# Designing an antibody Fv against a PqqD family protein

The target is a PqqD family protein from the Terrabacteria group: MSAPFLAAELDGEVVLLDVAKARLIHLDSAARRVWEACEGRTTAEMTATLGGPEQHLAESLRSLADAGVLWEEDGRWRRASLRWVGPR

The starting heavy and light chains, each numbered sequentially: VH: EVQLVESGGGLVQPGGSLRLSCAASGFTSNILAIHWVRQAPGKGLEWVASINSITGYTSYADSVKGRFTISADTSKNTAYLQMNSLRAEDTAVYYCARGTLRRSGGLIFTSGFDYWGQGTLVTVSS VL: DIQMTQSPSSLSASVGDRVTITCRASQSIRNLLAWYQQKPGKAPKLLIYSASNLQSGVPSRFSGSRSGTDFTLTISSLQPEDFATYYCQQDFSTPDTFGQGTKVEIK

The predicted pose of the binder on its target:
């Protein structure tokens, strides 16, 4: 099953390409950490894993969702499927 | 200030051709994609075509596929819509549109078309 | 293709009324939905992006929300300048699709 996003790493940051929409999304290293940790977790579980104020985490998750790269389902975060390209 | 200006509309016979231009000015515009959206008289909005100016990737509505070609000249900050084999149902105001980069929560992305041109009327009539 | 079904197709309301417009996607589009306002003879104007975010310069009486595949645009207190046609747009998959529009008329 093909992934909806291609992912590439640049200096610890991530660029995502939604090929069908020709849409690029850039994540800095902090947003990348949230995005990598989110699959299958509640916001509370992510706070325990990543540390820091829950309000800052909620803001980061909101922005990731606004960009369409993750969503909440039954209180748990899901992220879009991806395929890494180039060196990681 | 970002500004989009369409040109090239006019009256054309069925089967004819027309080329629309969308000239962009200002540097705050979204350089990832340029879109054409049309509106027939008294009707709603219909997406027509898009081009990503970075990757060159294009997409088309089924109703225009094979007849319309979208392209861009980044040196002129201009996108084009070449319309061939025009039909009466292509009669519409044609808008170009694009989004700007949004920066939030450590992300850079686009969402929504927050810049639109004024529209250019294409009339296809015998 | 994803169909966007907008309702109602038209409505009449008085200044000060709360107005609600609904858009339903035929399948999941996550939160990748925008709302536009269009006045006669003018290009559309973006109101809401990513389902619930207010575009810069848009009055706070406009808001957007999502419940599953149902999306709502709300005008909390209708003003005379809000007479217009409103469109939703999904930007989740190609082809991009718009709802058929909702014409809001002031009584």
């Amino acid at each position: 099953m093909s992934a909806p996003f291609l992912a590439a790493e640049l200096d610890g940051e991530v660029v995502l390409l939604d090929v069908a929409k020709a849409r690029l999304i850039h994540l800095d290293s902090a947003a990348r950490r949230v995005w990598e940790a989110c699959e299958g977790r509640t916001t509370a579980e992510m706070t325990a894993t990543l540390g820091g104020p829950e309000q800052h985490l909620a803001e980061s998750l909101r922005s990731l969702a606004d960009a369409g790269v993750l969503w909440e389902e039954d209180g748990r975060w899901r992220r879009a499927s991806l395929r890494w390209v180039g060196p990681r | 200030e970002v500004q989009l200006v369409e040109s090239g509309g006019g009256l054309v016979q069925p089967g004819g051709s027309l080329r629309l231009s969308c000239a962009a000015s200002g540097f705050t515009s979204n350089i990832l994609a340029i879109h054409w959206v049309r509106q027939a008289p008294g009707k709603g909005l219909e997406w027509v075509a898009s081009i990503n100016s970075i990757t060159g990737y294009t997409s088309y509505a089924d109703s225009v596929k094979g007849r319309f070609t979208i392209s861009a000249d980044t040196s002129k900050n201009t996108a084009y819509l070449q319309m061939n084999s025009l039909r009466a149902e292509d009669t519409a105001v044609y808008y170009c549109a694009r989004g700007t980069l949004r920066r939030s929560g450590g992300l850079i992305f686009t969402s929504g078309f927050d810049y639109w041109g004024q529209g250019t009327l294409v009339t296809v009539s015998s | 293709d994803i169909q966007m079904t907008q309702s109602p197709s038209s409505l009449s309301a008085s200044v000060g009324d709360r107005v609600t417009i609904t858009c339903r996607a035929s399948q999941s589009i996550r939160n990748l939905l925008a709302w536009y306002q269009q006045k006669p003879g003018k290009a559309p104007k973006l109101l809401i992006y990513s389902a619930s975010n207010l575009q810069s310069g848009v009055p706070s009486r406009f808001s957007g929300s999502r419940s599953g595949t149902d999306f709502t645009l709300t005008i909390s207190s209708l003003q005379p300048e809000d007479f217009a046609t409103y469109y939703c747009q999904q930007d989740f998959s190609t082809p991009d699709t718009f709802g058929q529009g909702t014409k809001v008329e002031i009584k």

All structures here are modeled, and every binding outcome is a prediction drawn from them rather than a measurement.

## Trial 1: heavy T to V at position 55, L to V at 107, I to T at 108

Predicted affinity rises, and this design becomes the incumbent. In CDR-H3, the shorter heavy V107 still packs against target helix residues S63 and L64 but leaves L27. Heavy T108 keeps the backbone hydrogen bond to target strand residue H26, while heavy V55 in CDR-H2 only grazes the target. Heavy G105 gains a backbone bond to target S60, but other bonds disappear, leaving the cause unclear.

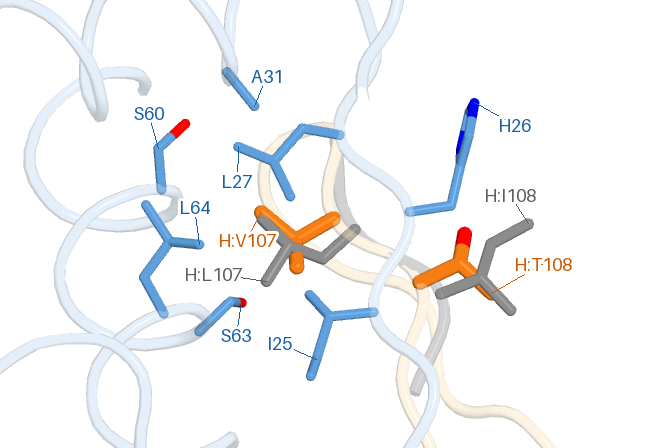
Heavy L to V at position 107 and I to T at 108 near target H26, L27, S63 and L64, with old side chains gray, new ones orange and target residues blue. Here and below, any dashes link polar atoms that lie close in one sampled model; the discussion ignores those that don't recur across predictions.

## Trial 2: heavy S to T at position 104, G to D at 106; light N to D at 31

The result is a large predicted loss. Heavy T104 keeps its backbone bond to target S63. Heavy D106 adds bonds to target A31 and S60 but puts a negative charge beside target D28. In CDR-L1, light D31 gives up a hydrogen bond to target D66 and faces it with like charge. Repulsion plausibly outweighs the new bonds.

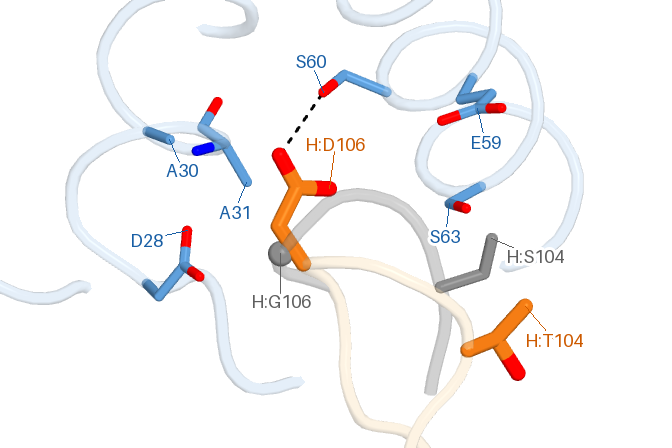
Heavy S to T at position 104 and G to D at 106, near target D28, A31, S60 and S63.

## Trial 3: heavy H to Y at position 35, F to T at 109; light D to T at 91

Predicted affinity falls sharply. Heavy F109 spans target I25, S63, D66 and A67, bridging strand and helix, whereas threonine reaches only I25. In CDR-L3, neutral light T91 keeps a backbone bond to target R23 but loses the salt bridge. Either change could be costly. Heavy position 35 stays at the fringe.

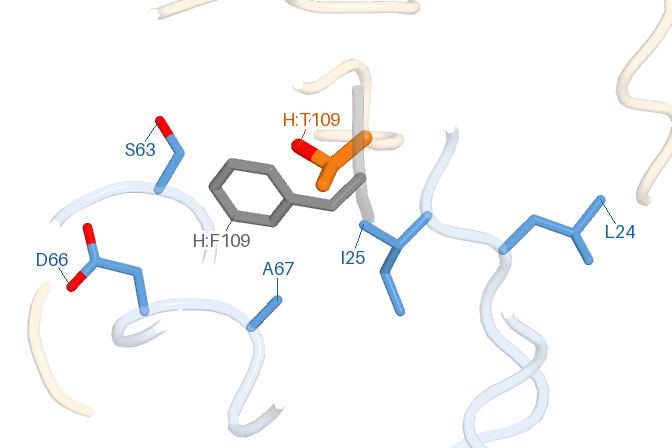
Heavy F to T at position 109, near target I25, S63, D66 and A67.

## Trial 4: heavy F to S at position 109; light R to Y at 30, L to F at 32

This is a much poorer predicted binder. Heavy S109 also retains only target I25. Light Y30 packs against target W71 as arginine does, and light F32 extends its contact from target G68 to R23 and A67. That added packing apparently cannot replace the heavy-chain ring.

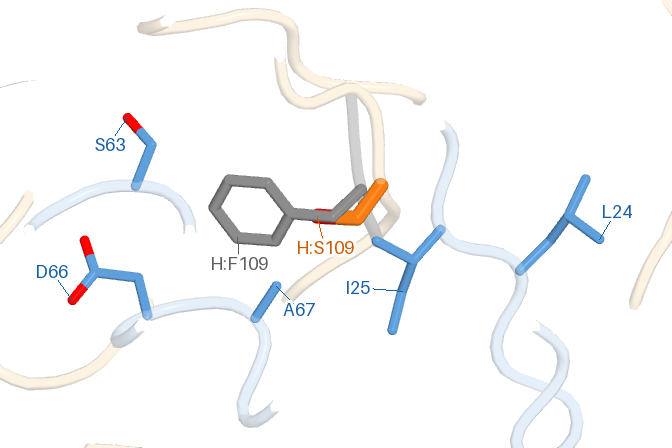
Heavy F to S at position 109, near target I25, S63, D66 and A67.

## Trial 5: heavy T to L at position 108, T to Q at 110; light D to A at 91

These replacements are expected to hurt greatly. Heavy L108 adds packing against target H26, but heavy Q110 loses threonine's backbone bond to target L24. Light A91 cannot form the salt bridge to target R23, again suggesting that the acid matters.

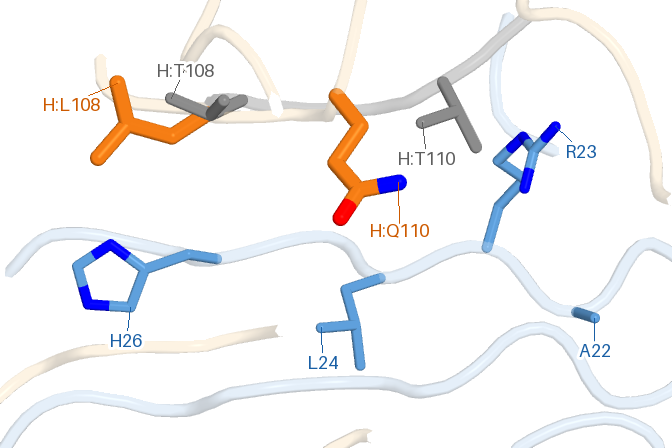
Heavy T to L at position 108 and T to Q at 110, near target R23, L24 and H26.

## Trial 6: heavy Y to E at position 57, G to F at 105, F to L at 109

Predicted affinity decreases steeply. Heavy E57 trades packing on target V19 and A20 for L17. Heavy F105 lies against target H56 and E59 but loses glycine's backbone bond to S60. Heavy L109 contacts target R23, I25 and A67 while missing S63 and D66, so hydrophobicity alone may not suffice there.

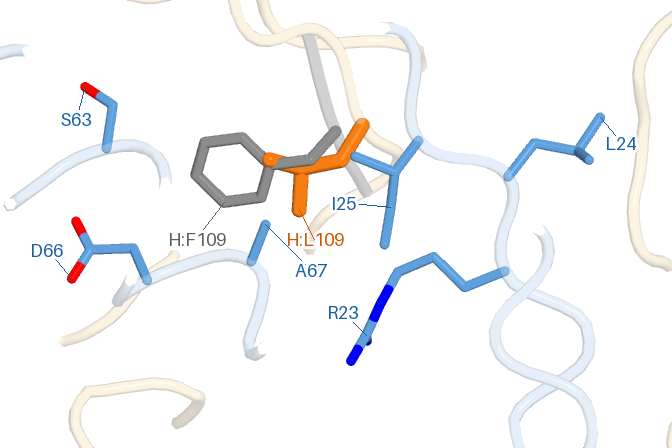
Heavy F to L at position 109, near target R23, I25, S63, D66 and A67.

## Trial 7: heavy G to L at position 99, F to Y at 109; light R to N at 30

A predicted gain makes this the new incumbent. Heavy Y109 keeps a ring against target I25, D66 and A67, heavy L99 brushes target R23, and light N30 maintains packing on target W71. Elsewhere, heavy N52 and light T94 regain hydrogen bonds to the backbone of target A22 and A20, respectively. Those bonds may contribute, but no replacement can be credited alone.

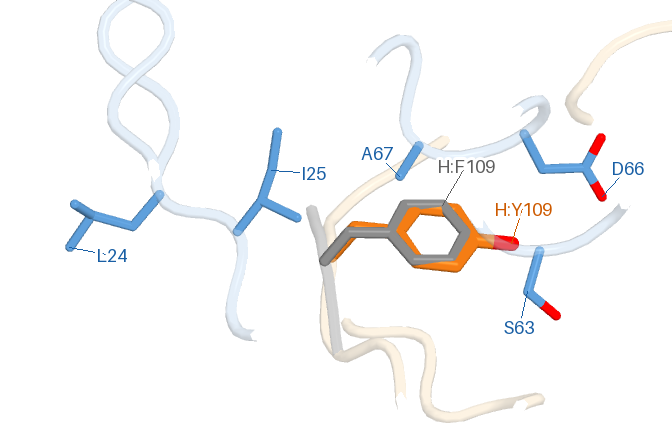
Heavy F to Y at position 109, near target I25, D66 and A67.

## Trial 8: heavy T to F at position 108; light N to L at 30, T to V at 94

Predicted affinity is essentially unchanged, so the incumbent stays. Heavy F108 preserves the bond to target H26, which uses only backbone atoms. Light L30 still packs on target W71, and light V94 exchanges the bond to target A20 for packing on K21. These positions appear tolerant, although opposing effects could cancel.

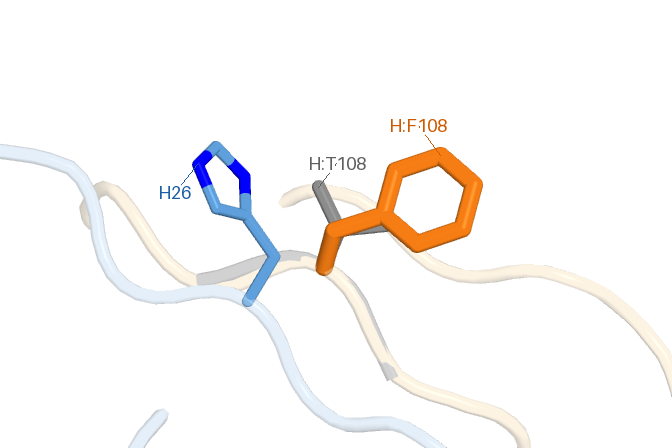
Heavy T to F at position 108, beside target H26.

## Trial 9: heavy G to Q at position 105, G to Q at 106; light D to Y at 91

The design is a far poorer predicted binder. Heavy Q105 adds packing on target E59 and S63, and heavy Q106 on target D28, but heavy S104 loses its backbone bond to target S63. Light Y91 forfeits the salt bridges to target K21 and R23 and the backbone bond to R23. Lost charge pairing is a likely cause, and the loop may also need its glycines.

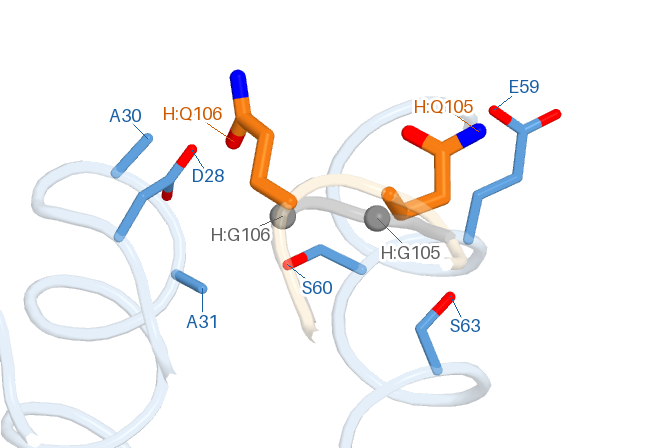
Heavy G to Q at positions 105 and 106, near target D28, E59 and S63.

## Trial 10: heavy L to R at position 99, Y to M at 109; light T to E at 94

A large predicted loss follows. Heavy R99 brings positive charge close to target K21 and R23, probably repelling them. Heavy M109 keeps target I25 and A67 and gains R23, but loses D66, much as leucine does. Light E94 drops the bond to target A20 without forming a salt bridge to K21.

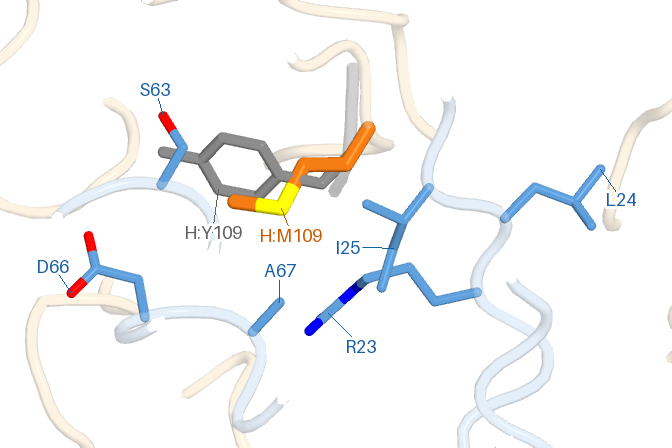
Heavy Y to M at position 109, near target R23, I25, D66 and A67.

## Trial 11: heavy S to D at position 104, Y to F at 109; light S to G at 93

Predicted affinity falls. Heavy D104 keeps serine's bonds to target S63 but sits near the negative target D66, a possible penalty. Heavy F109 contacts the same residues as tyrosine. Light G93 gains a backbone bond to target K21, evidently too little to compensate.

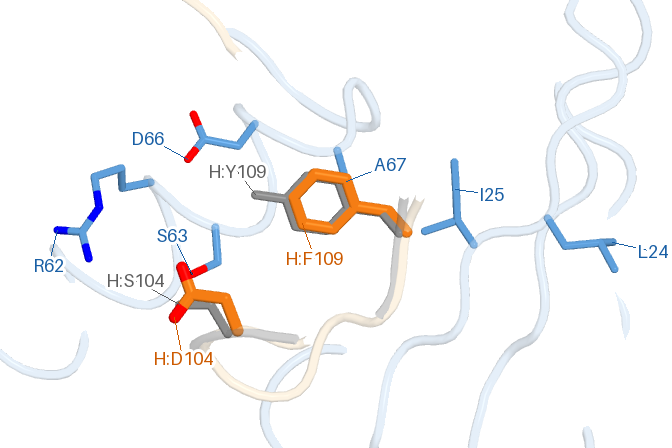
Heavy S to D at position 104 and Y to F at 109, near target I25, S63, D66 and A67.

## Trial 12: heavy T to Q at position 110; light N to S at 31, T to L at 94

This is a better predicted binder and becomes the incumbent. Light L94 combines a backbone-to-backbone bond with target A20 and packing on K21, whose long aliphatic stem suits leucine. Heavy Q110 gains a backbone bond to target R23, suggesting that this replacement alone does not explain trial 5. Light S31 gives up the bond to target D66, but the additions around target A20 to R23 may outweigh that.

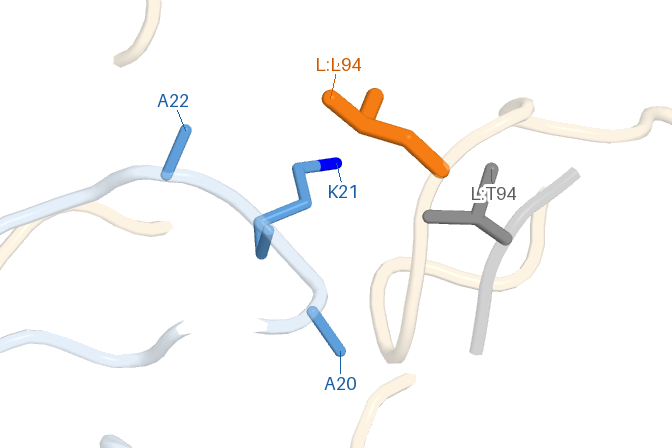
Light T to L at position 94, near target A20, K21 and A22.

## Trial 13: heavy G to N at position 106, Y to F at 109; light N to R at 30

Predicted affinity decreases. Heavy N106 adds a hydrogen bond to target D28 and packs on D28 and A31, but neighboring heavy G105 loses its bond to target S60. Heavy F109 lacks tyrosine's contact with target S63. Closer packing of light R30 on target W71 does not rescue the combination.

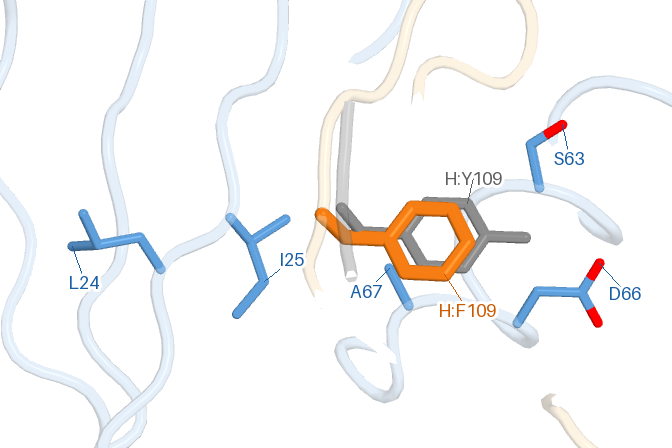
Heavy Y to F at position 109, near target I25, S63, D66 and A67.

## Trial 14: heavy G to N at position 106, T to I at 108, Y to F at 109

The combination is expected to hurt. Heavy I108 keeps the backbone bond to target H26. Heavy N106 again engages target D28, while heavy G105 loses target S60 and heavy F109 misses target S63. The replacements shared with trial 13 are the likelier causes, though their effects cannot be separated.

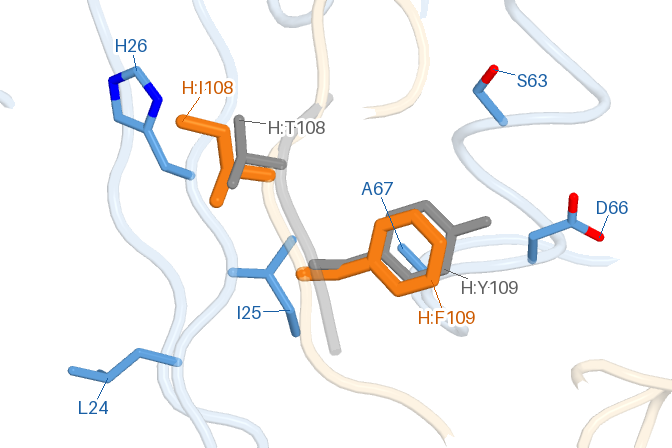
Heavy T to I at position 108 and Y to F at 109, near target I25, H26, S63 and D66.

## Trial 15: heavy Y to F at position 57, G to N at 106; light D to M at 96

Predicted affinity falls a long way. Light M96 replaces a salt bridge to target K21 with packing alone, and heavy F57 shifts from target A22 to V19 and A20. Heavy N106 again bonds to target D28 as heavy G105 loses target S60. The missing salt bridge may explain why this loss exceeds those in trials 13 and 14.

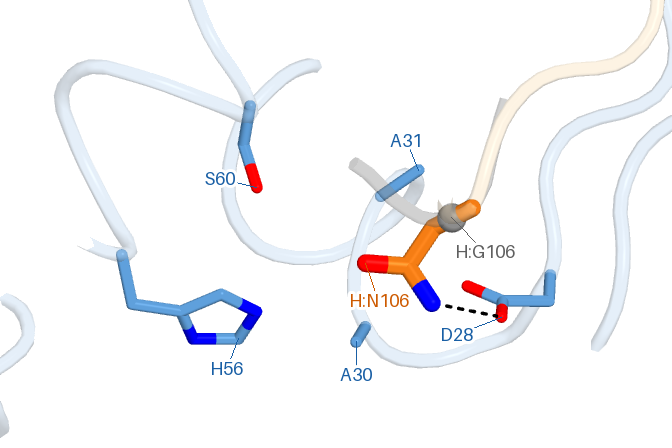
Heavy G to N at position 106, near target D28, A31 and S60.

## Trial 16: heavy G to Q at position 105; light L to T at 32, F to L at 92

The outcome is a predicted loss. Heavy Q105 packs on target E59, S60 and S63 but sacrifices the backbone bond to S60. Light T32 loses leucine's packing on target G68, and light position 92 remains peripheral. Both lost contacts could contribute.

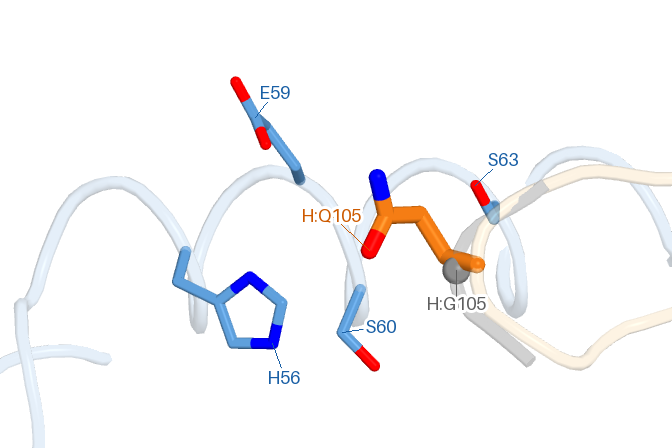
Heavy G to Q at position 105, near target E59, S60 and S63.

## What this target wants from a binder

The best design comes from trial 12 and carries the replacements from trials 1, 7 and 12. Its interface is modeled with confidence, and it is a far better predicted binder than the start.

Its sequences are: VH: EVQLVESGGGLVQPGGSLRLSCAASGFTSNILAIHWVRQAPGKGLEWVASINSIVGYTSYADSVKGRFTISADTSKNTAYLQMNSLRAEDTAVYYCARLTLRRSGGVTYQSGFDYWGQGTLVTVSS VL: DIQMTQSPSSLSASVGDRVTITCRASQSINSLLAWYQQKPGKAPKLLIYSASNLQSGVPSRFSGSRSGTDFTLTISSLQPEDFATYYCQQDFSLPDTFGQGTKVEIK

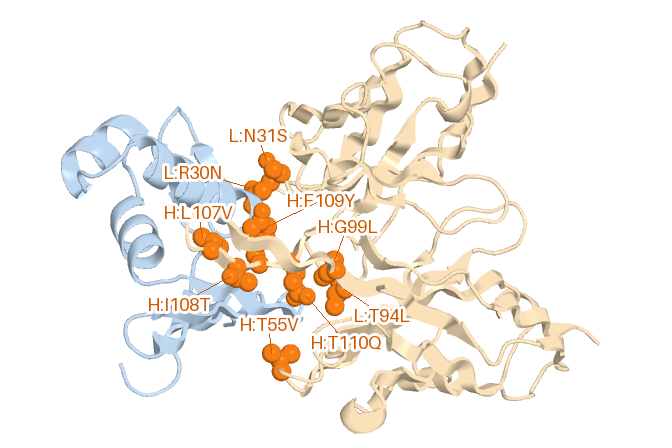
The final complex, with the target pale blue, the binder pale orange and side chains that differ from the start as orange spheres.

Because replacements come in groups, these preferences are inferences. The predictions favor a CDR-H3 that bonds through its backbone to target R23, H26, D28, S60 and S63. Glycines suit heavy 105 and 106, since every design with a side chain there fares worse despite added packing. Valine at heavy 107 fits against the target helix, and heavy 108 appears permissive. Heavy 109 wants an aromatic ring between target I25 and D66/A67, with tyrosine tentatively preferred.

On the light chain, the predictions favor D91 and D96 opposite target K21 and R23, leucine at 94 against target K21, and L32 against target G68. Light S50 and N53 supply neutral hydrogen bonding to target D66.

The predictions argue against removing either light-chain aspartate, losing the ring at heavy 109, adding acids near target D28 or D66, and placing positive charge near target K21 and R23.